# Reading a nanobody interface: an ABM domain-containing protein as target

The target, an ABM domain-containing protein from the Terrabacteria group: MRRMIARVWRGWASAEKADDYQRHYESDVAEHLRQVPGFRGARLLRRQDGDEVTFTSVTFFASMDDVRGFAGDDPEQAVLEDGARRALTRWEDRVAHHEVAVDLLL

The starting binder, a 125-residue nanobody: DVQLVESGGGLVQPGGSLRLSCAASGFTFSDYTMGWFRQAPGKEREFIGAIYRNTDYTYYADSEQGRFTISRDNSKNTLYLQMNSLRPEDTAVYYCAKNKDKGGPLVFLSYYAYWGQGTLVTVSS

Here is the predicted structure of the unmutated complex.
Amino acid sequence: MRRMIARVWRGWASAEKADDYQRHYESDVAEHLRQVPGFRGARLLRRQDGDEVTFTSVTFFASMDDVRGFAGDDPEQAVLEDGARRALTRWEDRVAHHEVAVDLLL
Amino acid sequence: DVQLVESGGGLVQPGGSLRLSCAASGFTFSDYTMGWFRQAPGKEREFIGAIYRNTDYTYYADSEQGRFTISRDNSKNTLYLQMNSLRPEDTAVYYCAKNKDKGGPLVFLSYYAYWGQGTLVTVSS
Repeated sequence: MRRMIARVWRGWASAEKADDYQRHYESDVAEHLRQVPGFRGARLLRRQDGDEVTFTSVTFFASMDDVRGFAGDDPEQAVLEDGARRALTRWEDRVAHHEVAVDLLL
Repeated sequence: DVQLVESGGGLVQPGGSLRLSCAASGFTFSDYTMGWFRQAPGKEREFIGAIYRNTDYTYYADSEQGRFTISRDNSKNTLYLQMNSLRPEDTAVYYCAKNKDKGGPLVFLSYYAYWGQGTLVTVSS
């Protein structure tokens, strides 16, 4: 009955710093996400766009309350730690949230 | 100077109840999200729950939902943790904490700037 929430956000890194961002995500961000009670999974997508790498973060939560547990009382504000600020050249100021309308997993 | 002082800890039997208090000073209490954390022997500090600034809205760790209730009295600058149905695994030092941003993330230790000294809760037969 209750649909999961997908939190979608984008950041961009130079080609030489892209792996630094990915390592930050794999360690620091992942560790923090696992501490959120309603965390339900995540995907970090990357694509080379010329001299730049585009990262798309798709993070799943059981509810908007769980999103606020992760992000604070303004859930659309991005959560950026120093590792992300050092590795990314720019990022979206606001974070989009969606209900997962269709969930097809194999 | 920001100060947080926990009190109300002690020895309690399994199934019992205990209410912890956290007296706060040195900041505008109602403007900040406040949290409760605990640290069992040999373990890292873990999130119990938090109360948002300027509201009675609360958020709890999954395992604690329904047993613990966080409240605040802004007129007394005091944060409370009511703990019911206590279990031996609840044995820990309990800390209150002030979020470093007024409405920052609730769950993570790194987003809390000031901590009390802790109050020990022992749940034992």

The site combines helical target residues, including H32, Q35, D65, D66 and R68 to A71, with loop residues such as V36, P37 and D73. The binder meets it mainly through CDR2 (Y52, R53, Y59) and CDR3 (G103, P105 to F108). Numbering is sequential along each chain and follows no antibody scheme.

Each step mutates the incumbent, the best design so far. All structures and outcomes are computed predictions, untested by experiment.

## 1. F108M

Is F108M expected to increase the binder's affinity for the target?

Result: No; little change is expected, and the starting design remains the incumbent. In CDR3, F108 rests against target H32, V36 and F70. Methionine loses the valine contact but keeps the others, so a flexible hydrophobic chain seems an adequate substitute for the ring.

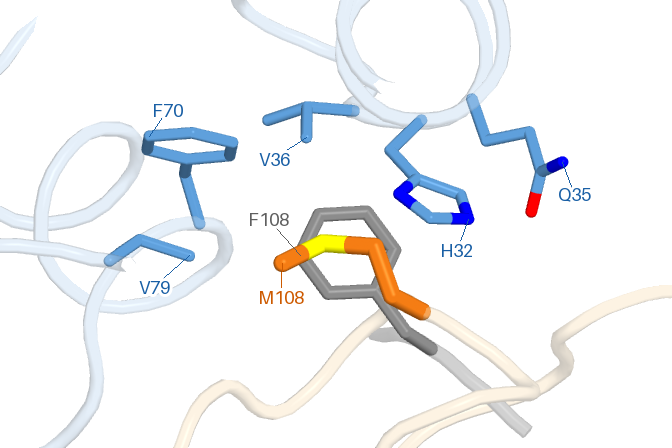
F108M beside target H32, Q35, V36, F70 and V79, with the old side chain gray, the new one orange and target residues blue. Here and below, any dashes link polar atoms that lie close in one sampled model; the description keeps to bonds found in a majority of the models.

## 2. V107T

What consequence does V107T have for predicted binding?

Result: Essentially none, so it is not kept. V107 in CDR3 lies against target Q35 and G69, with a backbone-to-backbone hydrogen bond to the latter. The variant cannot be placed reliably, but threonine's similar size and branching may explain the tolerance.

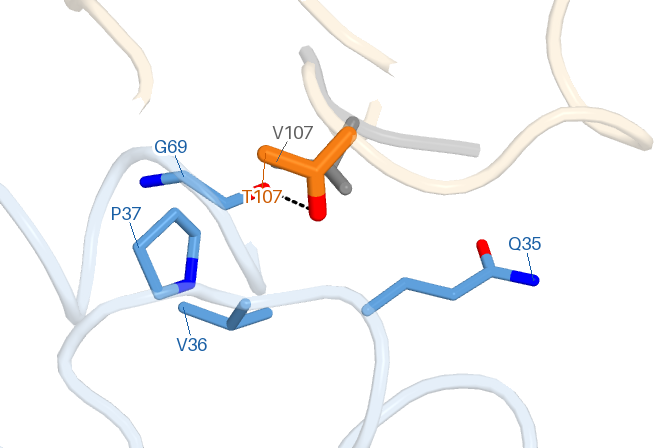
V107T with target Q35, V36, P37 and G69.

## 3. Y59A+P105T

Does Y59A+P105T reduce the binder's modelled affinity?

Result: Yes, it reduces it, and the pair is dropped. Y59 in CDR2 covers target P37, D65, D66 and G69 and hydrogen-bonds to target D66, while P105 in CDR3 meets target F70 and A71. The new pose is uncertain. Losing either the broad ring or the proline's rigidity could be responsible.

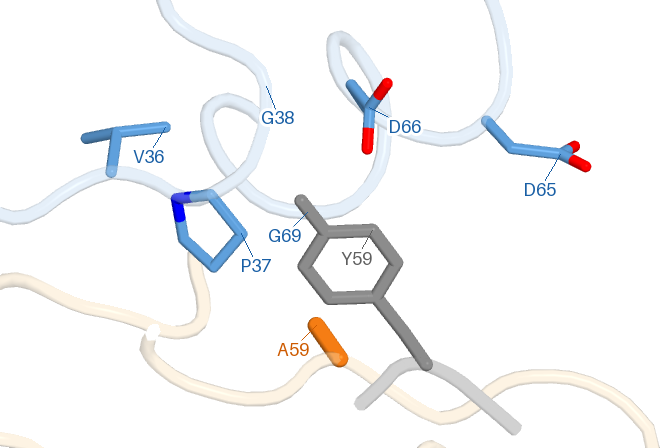
Y59A with target P37, D65, D66 and G69.

## 4. V107F

Does V107F leave predicted binding intact?

Result: No, it impairs it, and valine stays. The variant has no dependable pose. Since threonine is tolerated, a plausible reading is that phenylalanine is too bulky where the binder's backbone must approach target G69.

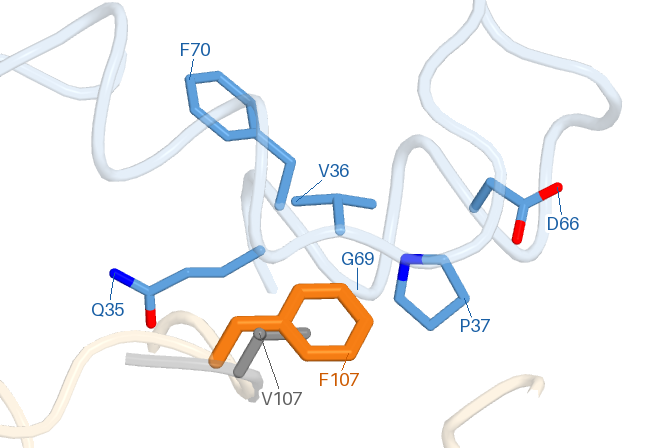
V107F laid onto the earlier design's pose, with target Q35, V36, P37 and G69.

## 5. P105G+V107N

Might the P105G+V107N variant be expected to bind more poorly?

Result: Yes, poorer binding is expected, and the incumbent stands. Glycine may loosen the loop over target F70 and A71, while asparagine brings a polar amide to where valine meets target Q35 and G69. The new contacts are unresolved, and neither mutation can be singled out.

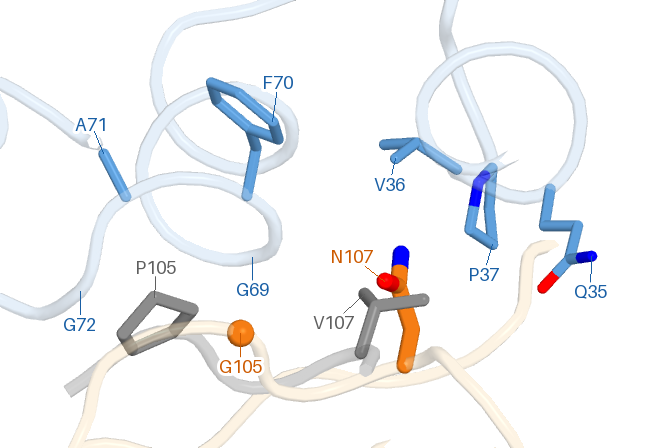
P105G+V107N with target Q35, G69, F70 and A71.

## 6. Y52L

Is Y52L expected to increase affinity?

Result: No; it should stay about level, and leucine is not adopted. Y52 in CDR2 leans on target R68, whereas leucine touches target D73 instead. One contact appears to be traded for another of similar worth.

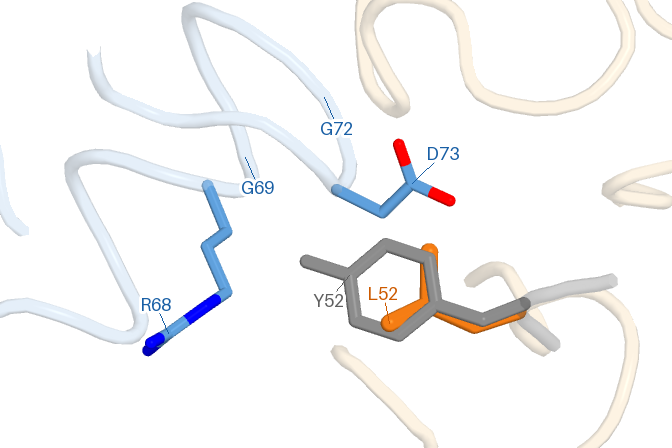
Y52L with target R68, G69, G72 and D73.

## 7. Y57F

What does Y57F do to computed binding?

Result: Very little, so the incumbent is unchanged. Y57 in CDR2 has no persistent contact with the target in this design. Without the hydroxyl, the ring settles against target D65, but that contact brings no evident benefit.

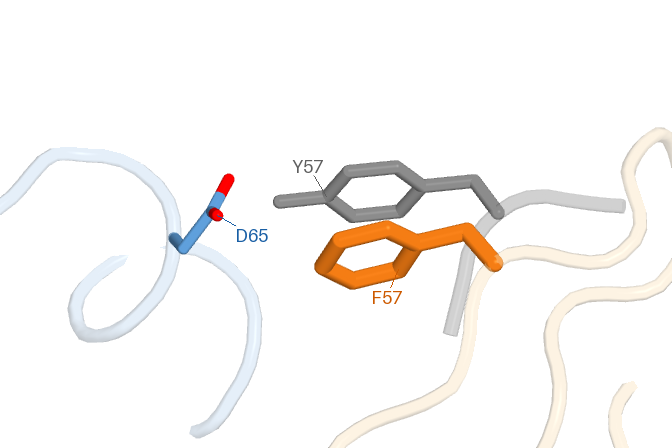
Y57F beside target D65.

## 8. F108L

Does F108L reduce predicted affinity?

Result: No, it leaves it about as it is, and F108 stays. Whether leucine still reaches target H32, V36 and F70 is unclear. Taken with methionine, it suggests that this patch accepts sizeable hydrophobic side chains without requiring an aromatic one.

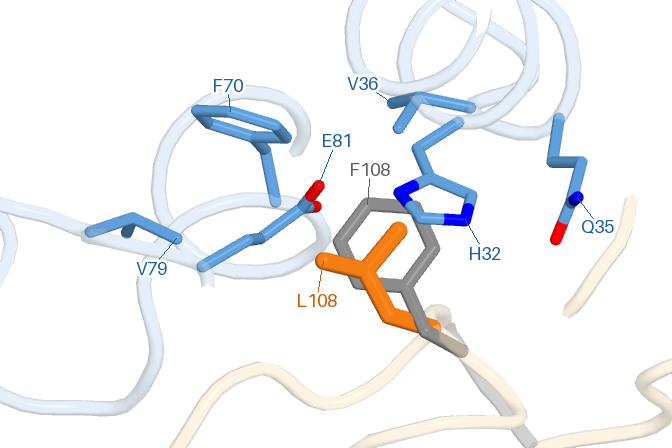
F108L with target H32, V36, F70 and V79.

## 9. Y59K+G103H

Does Y59K+G103H leave modelled binding intact?

Result: No, it impairs it, and both are discarded. Lysine might seem suited to target D65 and D66, but it lacks tyrosine's flat packing surface. Histidine may disturb the backbone hydrogen bond between G103 in CDR3 and target D73. Without a reliable pose, both explanations are conjecture.

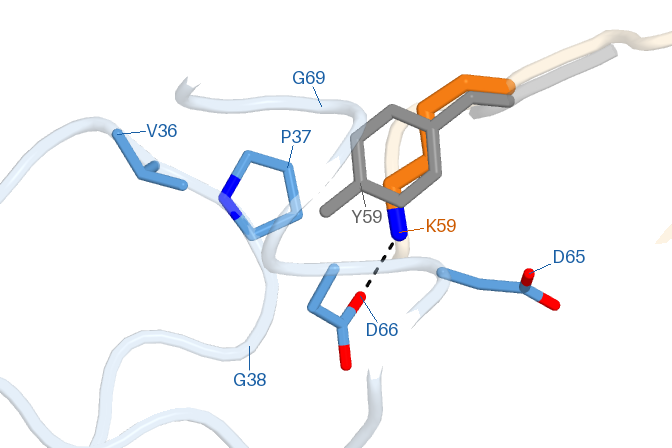
Y59K with target P37, D65, D66 and G69.

## 10. L106I

Might the L106I variant be expected to bind more poorly?

Result: No; binding should be similar, and leucine is retained. Both residues at this CDR3 position touch target G69 and hydrogen-bond to it through the backbone. Isoleucine gives up contact with target R68, which therefore looks dispensable for this side chain.

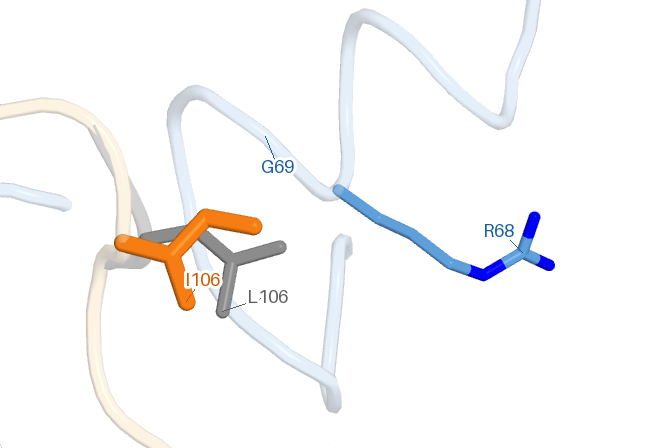
L106I with target R68 and G69.

## 11. G103R+V107H

Is G103R+V107H expected to increase affinity?

Result: No; a decrease is expected, and neither is kept. Both positions make backbone hydrogen bonds, to target D73 and G69 respectively, and both receive larger side chains. Crowding is plausible, although the variant's placement is too uncertain to show it.

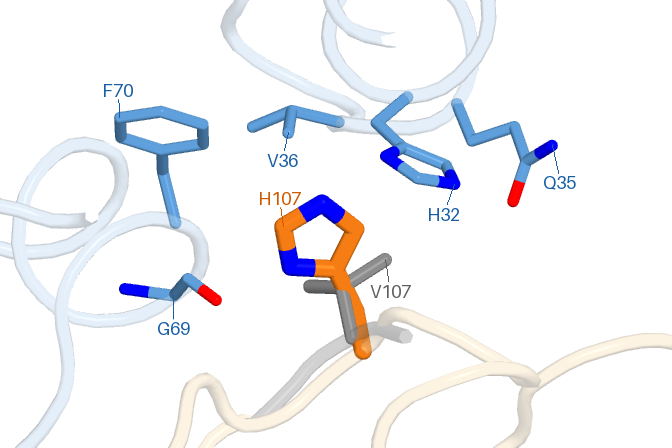
V107H with target H32, Q35, V36, G69 and F70.

## 12. Y59V+V107F

What consequence does Y59V+V107F have for predicted binding?

Result: It becomes weaker, so the starting design carries on. No trustworthy pose emerges, but valine cannot reproduce tyrosine's side-chain hydrogen bond to target D66. Because V107F is unfavorable alone, this step says little about Y59V itself.

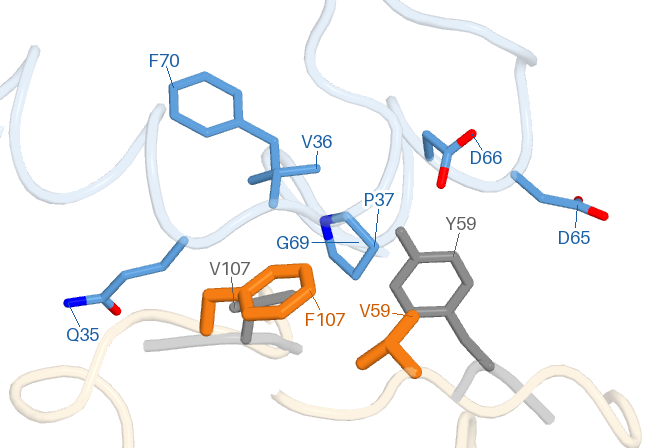
Y59V+V107F with target Q35, P37, D65, D66 and G69.

## 13. Y52N+Y111R

Does Y52N+Y111R reduce computed affinity?

Result: No, it raises it, and this variant becomes the incumbent. Y111 in CDR3 only grazes target V79, L80 and E81, whereas arginine forms a salt bridge with that glutamate. N52 gives up tyrosine's contact with target R68 and just brushes target D73.

Neighbors adjust too. Binder Y57 now lies against target R68 and hydrogen-bonds to the backbone of target D65, and L106 reaches target G72. Meanwhile P105 loses target A71 and F108 loses target V36. The gain could come from the salt bridge, the CDR2 rearrangement or both.

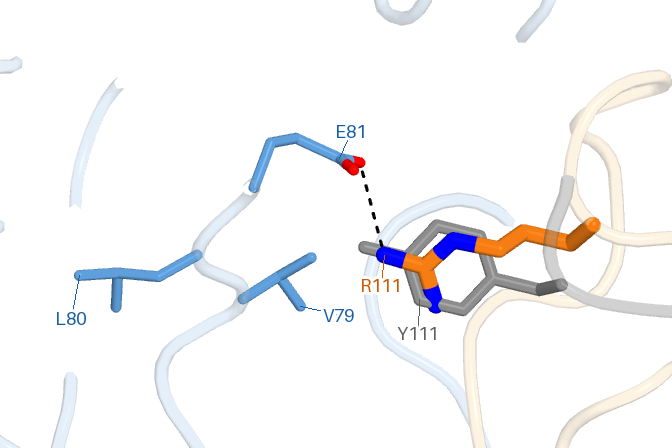
Y111R with target V79, L80 and E81.

## 14. Y57F

Does Y57F, made in this incumbent, leave predicted binding intact?

Result: Yes, and it improves it greatly, so it is carried forward. The ring loses its hydrogen bond but sits against both target D65 and R68, and binder N52 gains a hydrogen bond to target D73.

The same mutation is neutral in step 7, so its value depends on the Y52N+Y111R background. Perhaps, with a smaller residue at position 52, removing the hydroxyl lets CDR2 seat more closely.

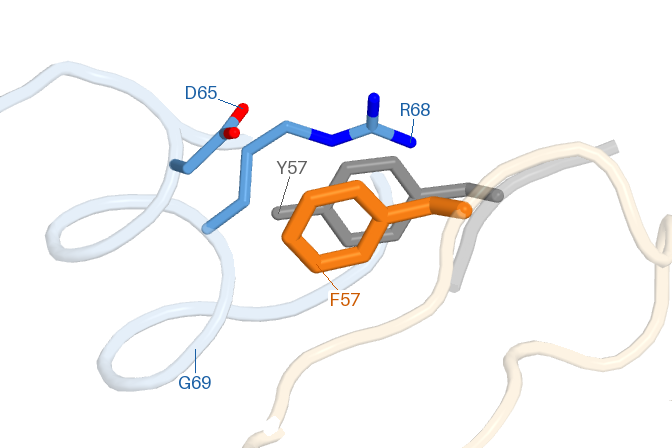
Y57F with target D65, R68 and G69.

## 15. Y59D

Might the Y59D variant be expected to bind more poorly?

Result: Yes, far poorer binding is expected, and tyrosine stays. The new geometry is uncertain, but the mutation removes the ring spanning target P37 and G69 and puts a negative charge at a position facing target D65 and D66. Lost packing and repulsion probably compound each other.

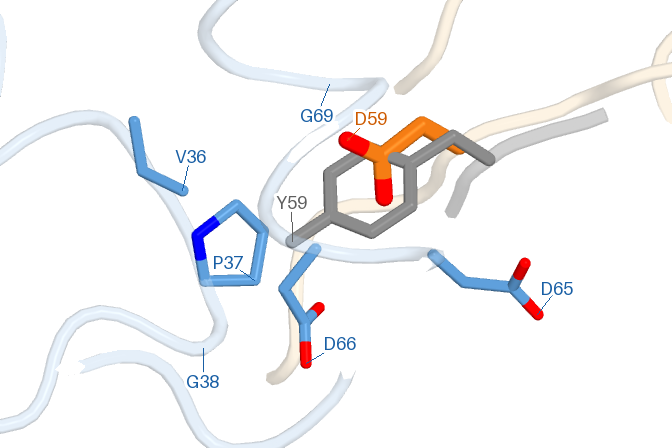
Y59D with target P37, G38, D65, D66 and G69.

## 16. S110D

Is S110D expected to increase affinity?

Result: Yes, an increase is expected, and the mutation joins the incumbent. S110 in CDR3 hardly reaches target H32, while aspartate both presses against it and hydrogen-bonds to it. The longer side chain seems to close the gap, and a carboxylate is a good acceptor for a histidine NH.

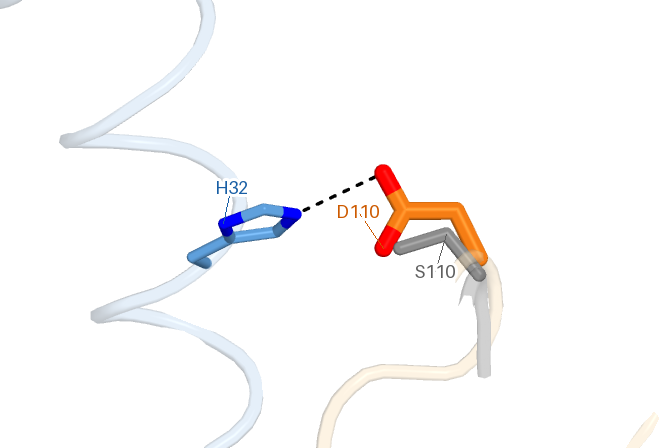
S110D beside target H32.

## 17. G103N+G104D

What does G103N+G104D do to modelled binding?

Result: It becomes much weaker, and both glycines stay. The backbone hydrogen bond at position 103 moves from target D73 to target Q77, while position 104 still only skims the surface. Binder R53 loses its salt bridge to target D73, L109 its backbone hydrogen bond to target Q35, and D110 its packing against target H32.

New packing by binder N52 and F108 does not compensate. The glycines may permit a CDR3 shape on which distant contacts depend, though their separate roles are unknown.

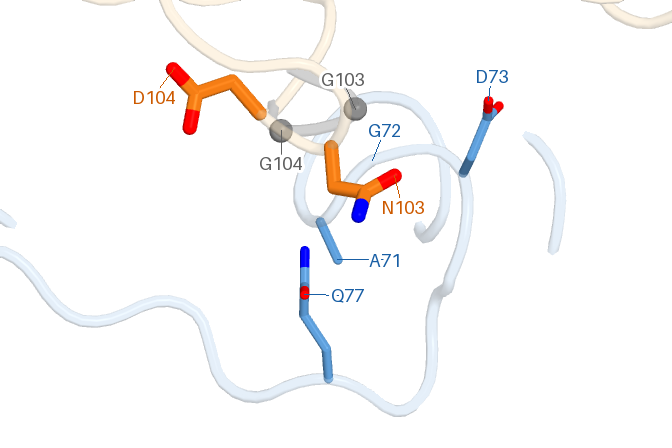
G103N+G104D with target A71, G72, D73 and Q77.

## 18. F57R

Does F57R reduce predicted affinity?

Result: Yes, sharply, and it is rejected. Arginine no longer lies against target D65, and though it still touches target R68, this brings two positive charges together. Binder Y59 also loses a hydrogen bond to the backbone of target G38, and L106 loses target G72. Repulsion and these losses probably outweigh F108's added contact with target Q35 and V36.

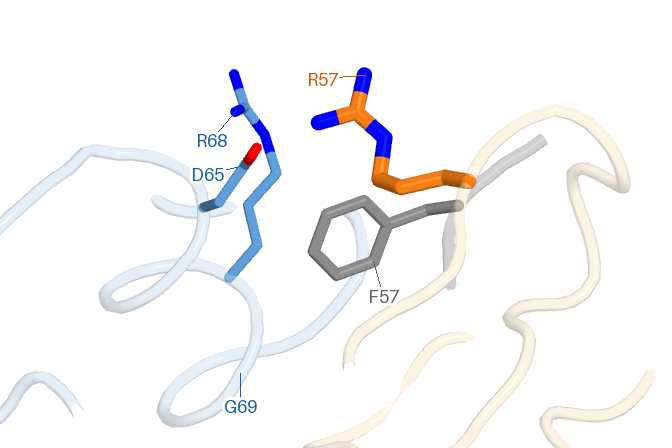
F57R with target D65, R68 and G69.

## 19. T33S

Does T33S leave computed binding intact?

Result: Yes, essentially untouched, and the incumbent stands. Neither residue at this CDR1 position makes lasting contact with the target. Binder L106 loses target G72 at no apparent cost.

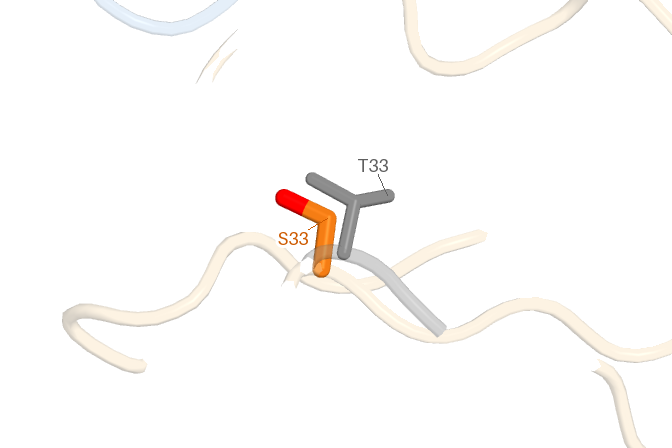
T33S, with no target residue close enough to be drawn.

## What this target wants

The best design overall carries Y52N+Y57F+S110D+Y111R: DVQLVESGGGLVQPGGSLRLSCAASGFTFSDYTMGWFRQAPGKEREFIGAINRNTDFTYYADSEQGRFTISRDNSKNTLYLQMNSLRPEDTAVYYCAKNKDKGGPLVFLDRYAYWGQGTLVTVSS

It is predicted to bind far better than the start, with moderate confidence in the modelled interface.

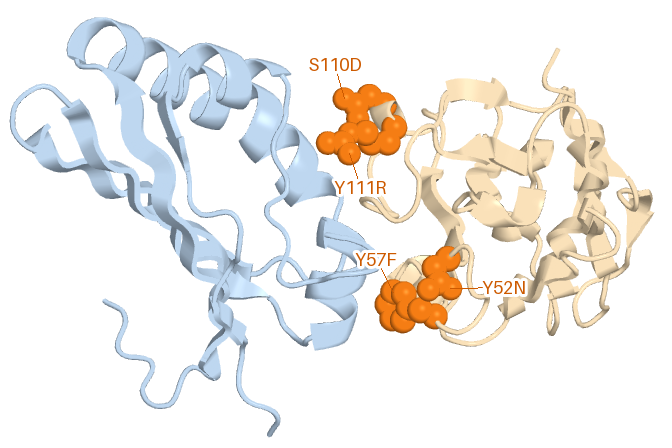
The final complex, with the target pale blue, the binder pale orange and the side chains that differ from the start as orange spheres.

In CDR2, the predictions favor tyrosine at 59, covering target P37, D65, D66 and G69 and hydrogen-bonding to target G38 and D66. They favor phenylalanine at 57, against target D65 and R68, once Y52N+Y111R is present. Polar N52 and positive R53 both engage target D73.

In CDR3, they favor preserving the backbone hydrogen bonds from G103 to target D73, from L106 and V107 to target G69, and from L109 to target Q35, with P105 against target F70 and V79. Position 107 suits a small branched side chain, 106 and 108 accept the hydrophobic alternatives tried, and 110 prefers aspartate to serine beside target H32. Arginine at 111 is supported only as part of a pair, and its salt bridge is not among the final design's steady contacts.

The predictions argue against like charges (aspartate at 59, arginine at 57), a bulky ring at 107, and replacing the glycines at 103 and 104 together.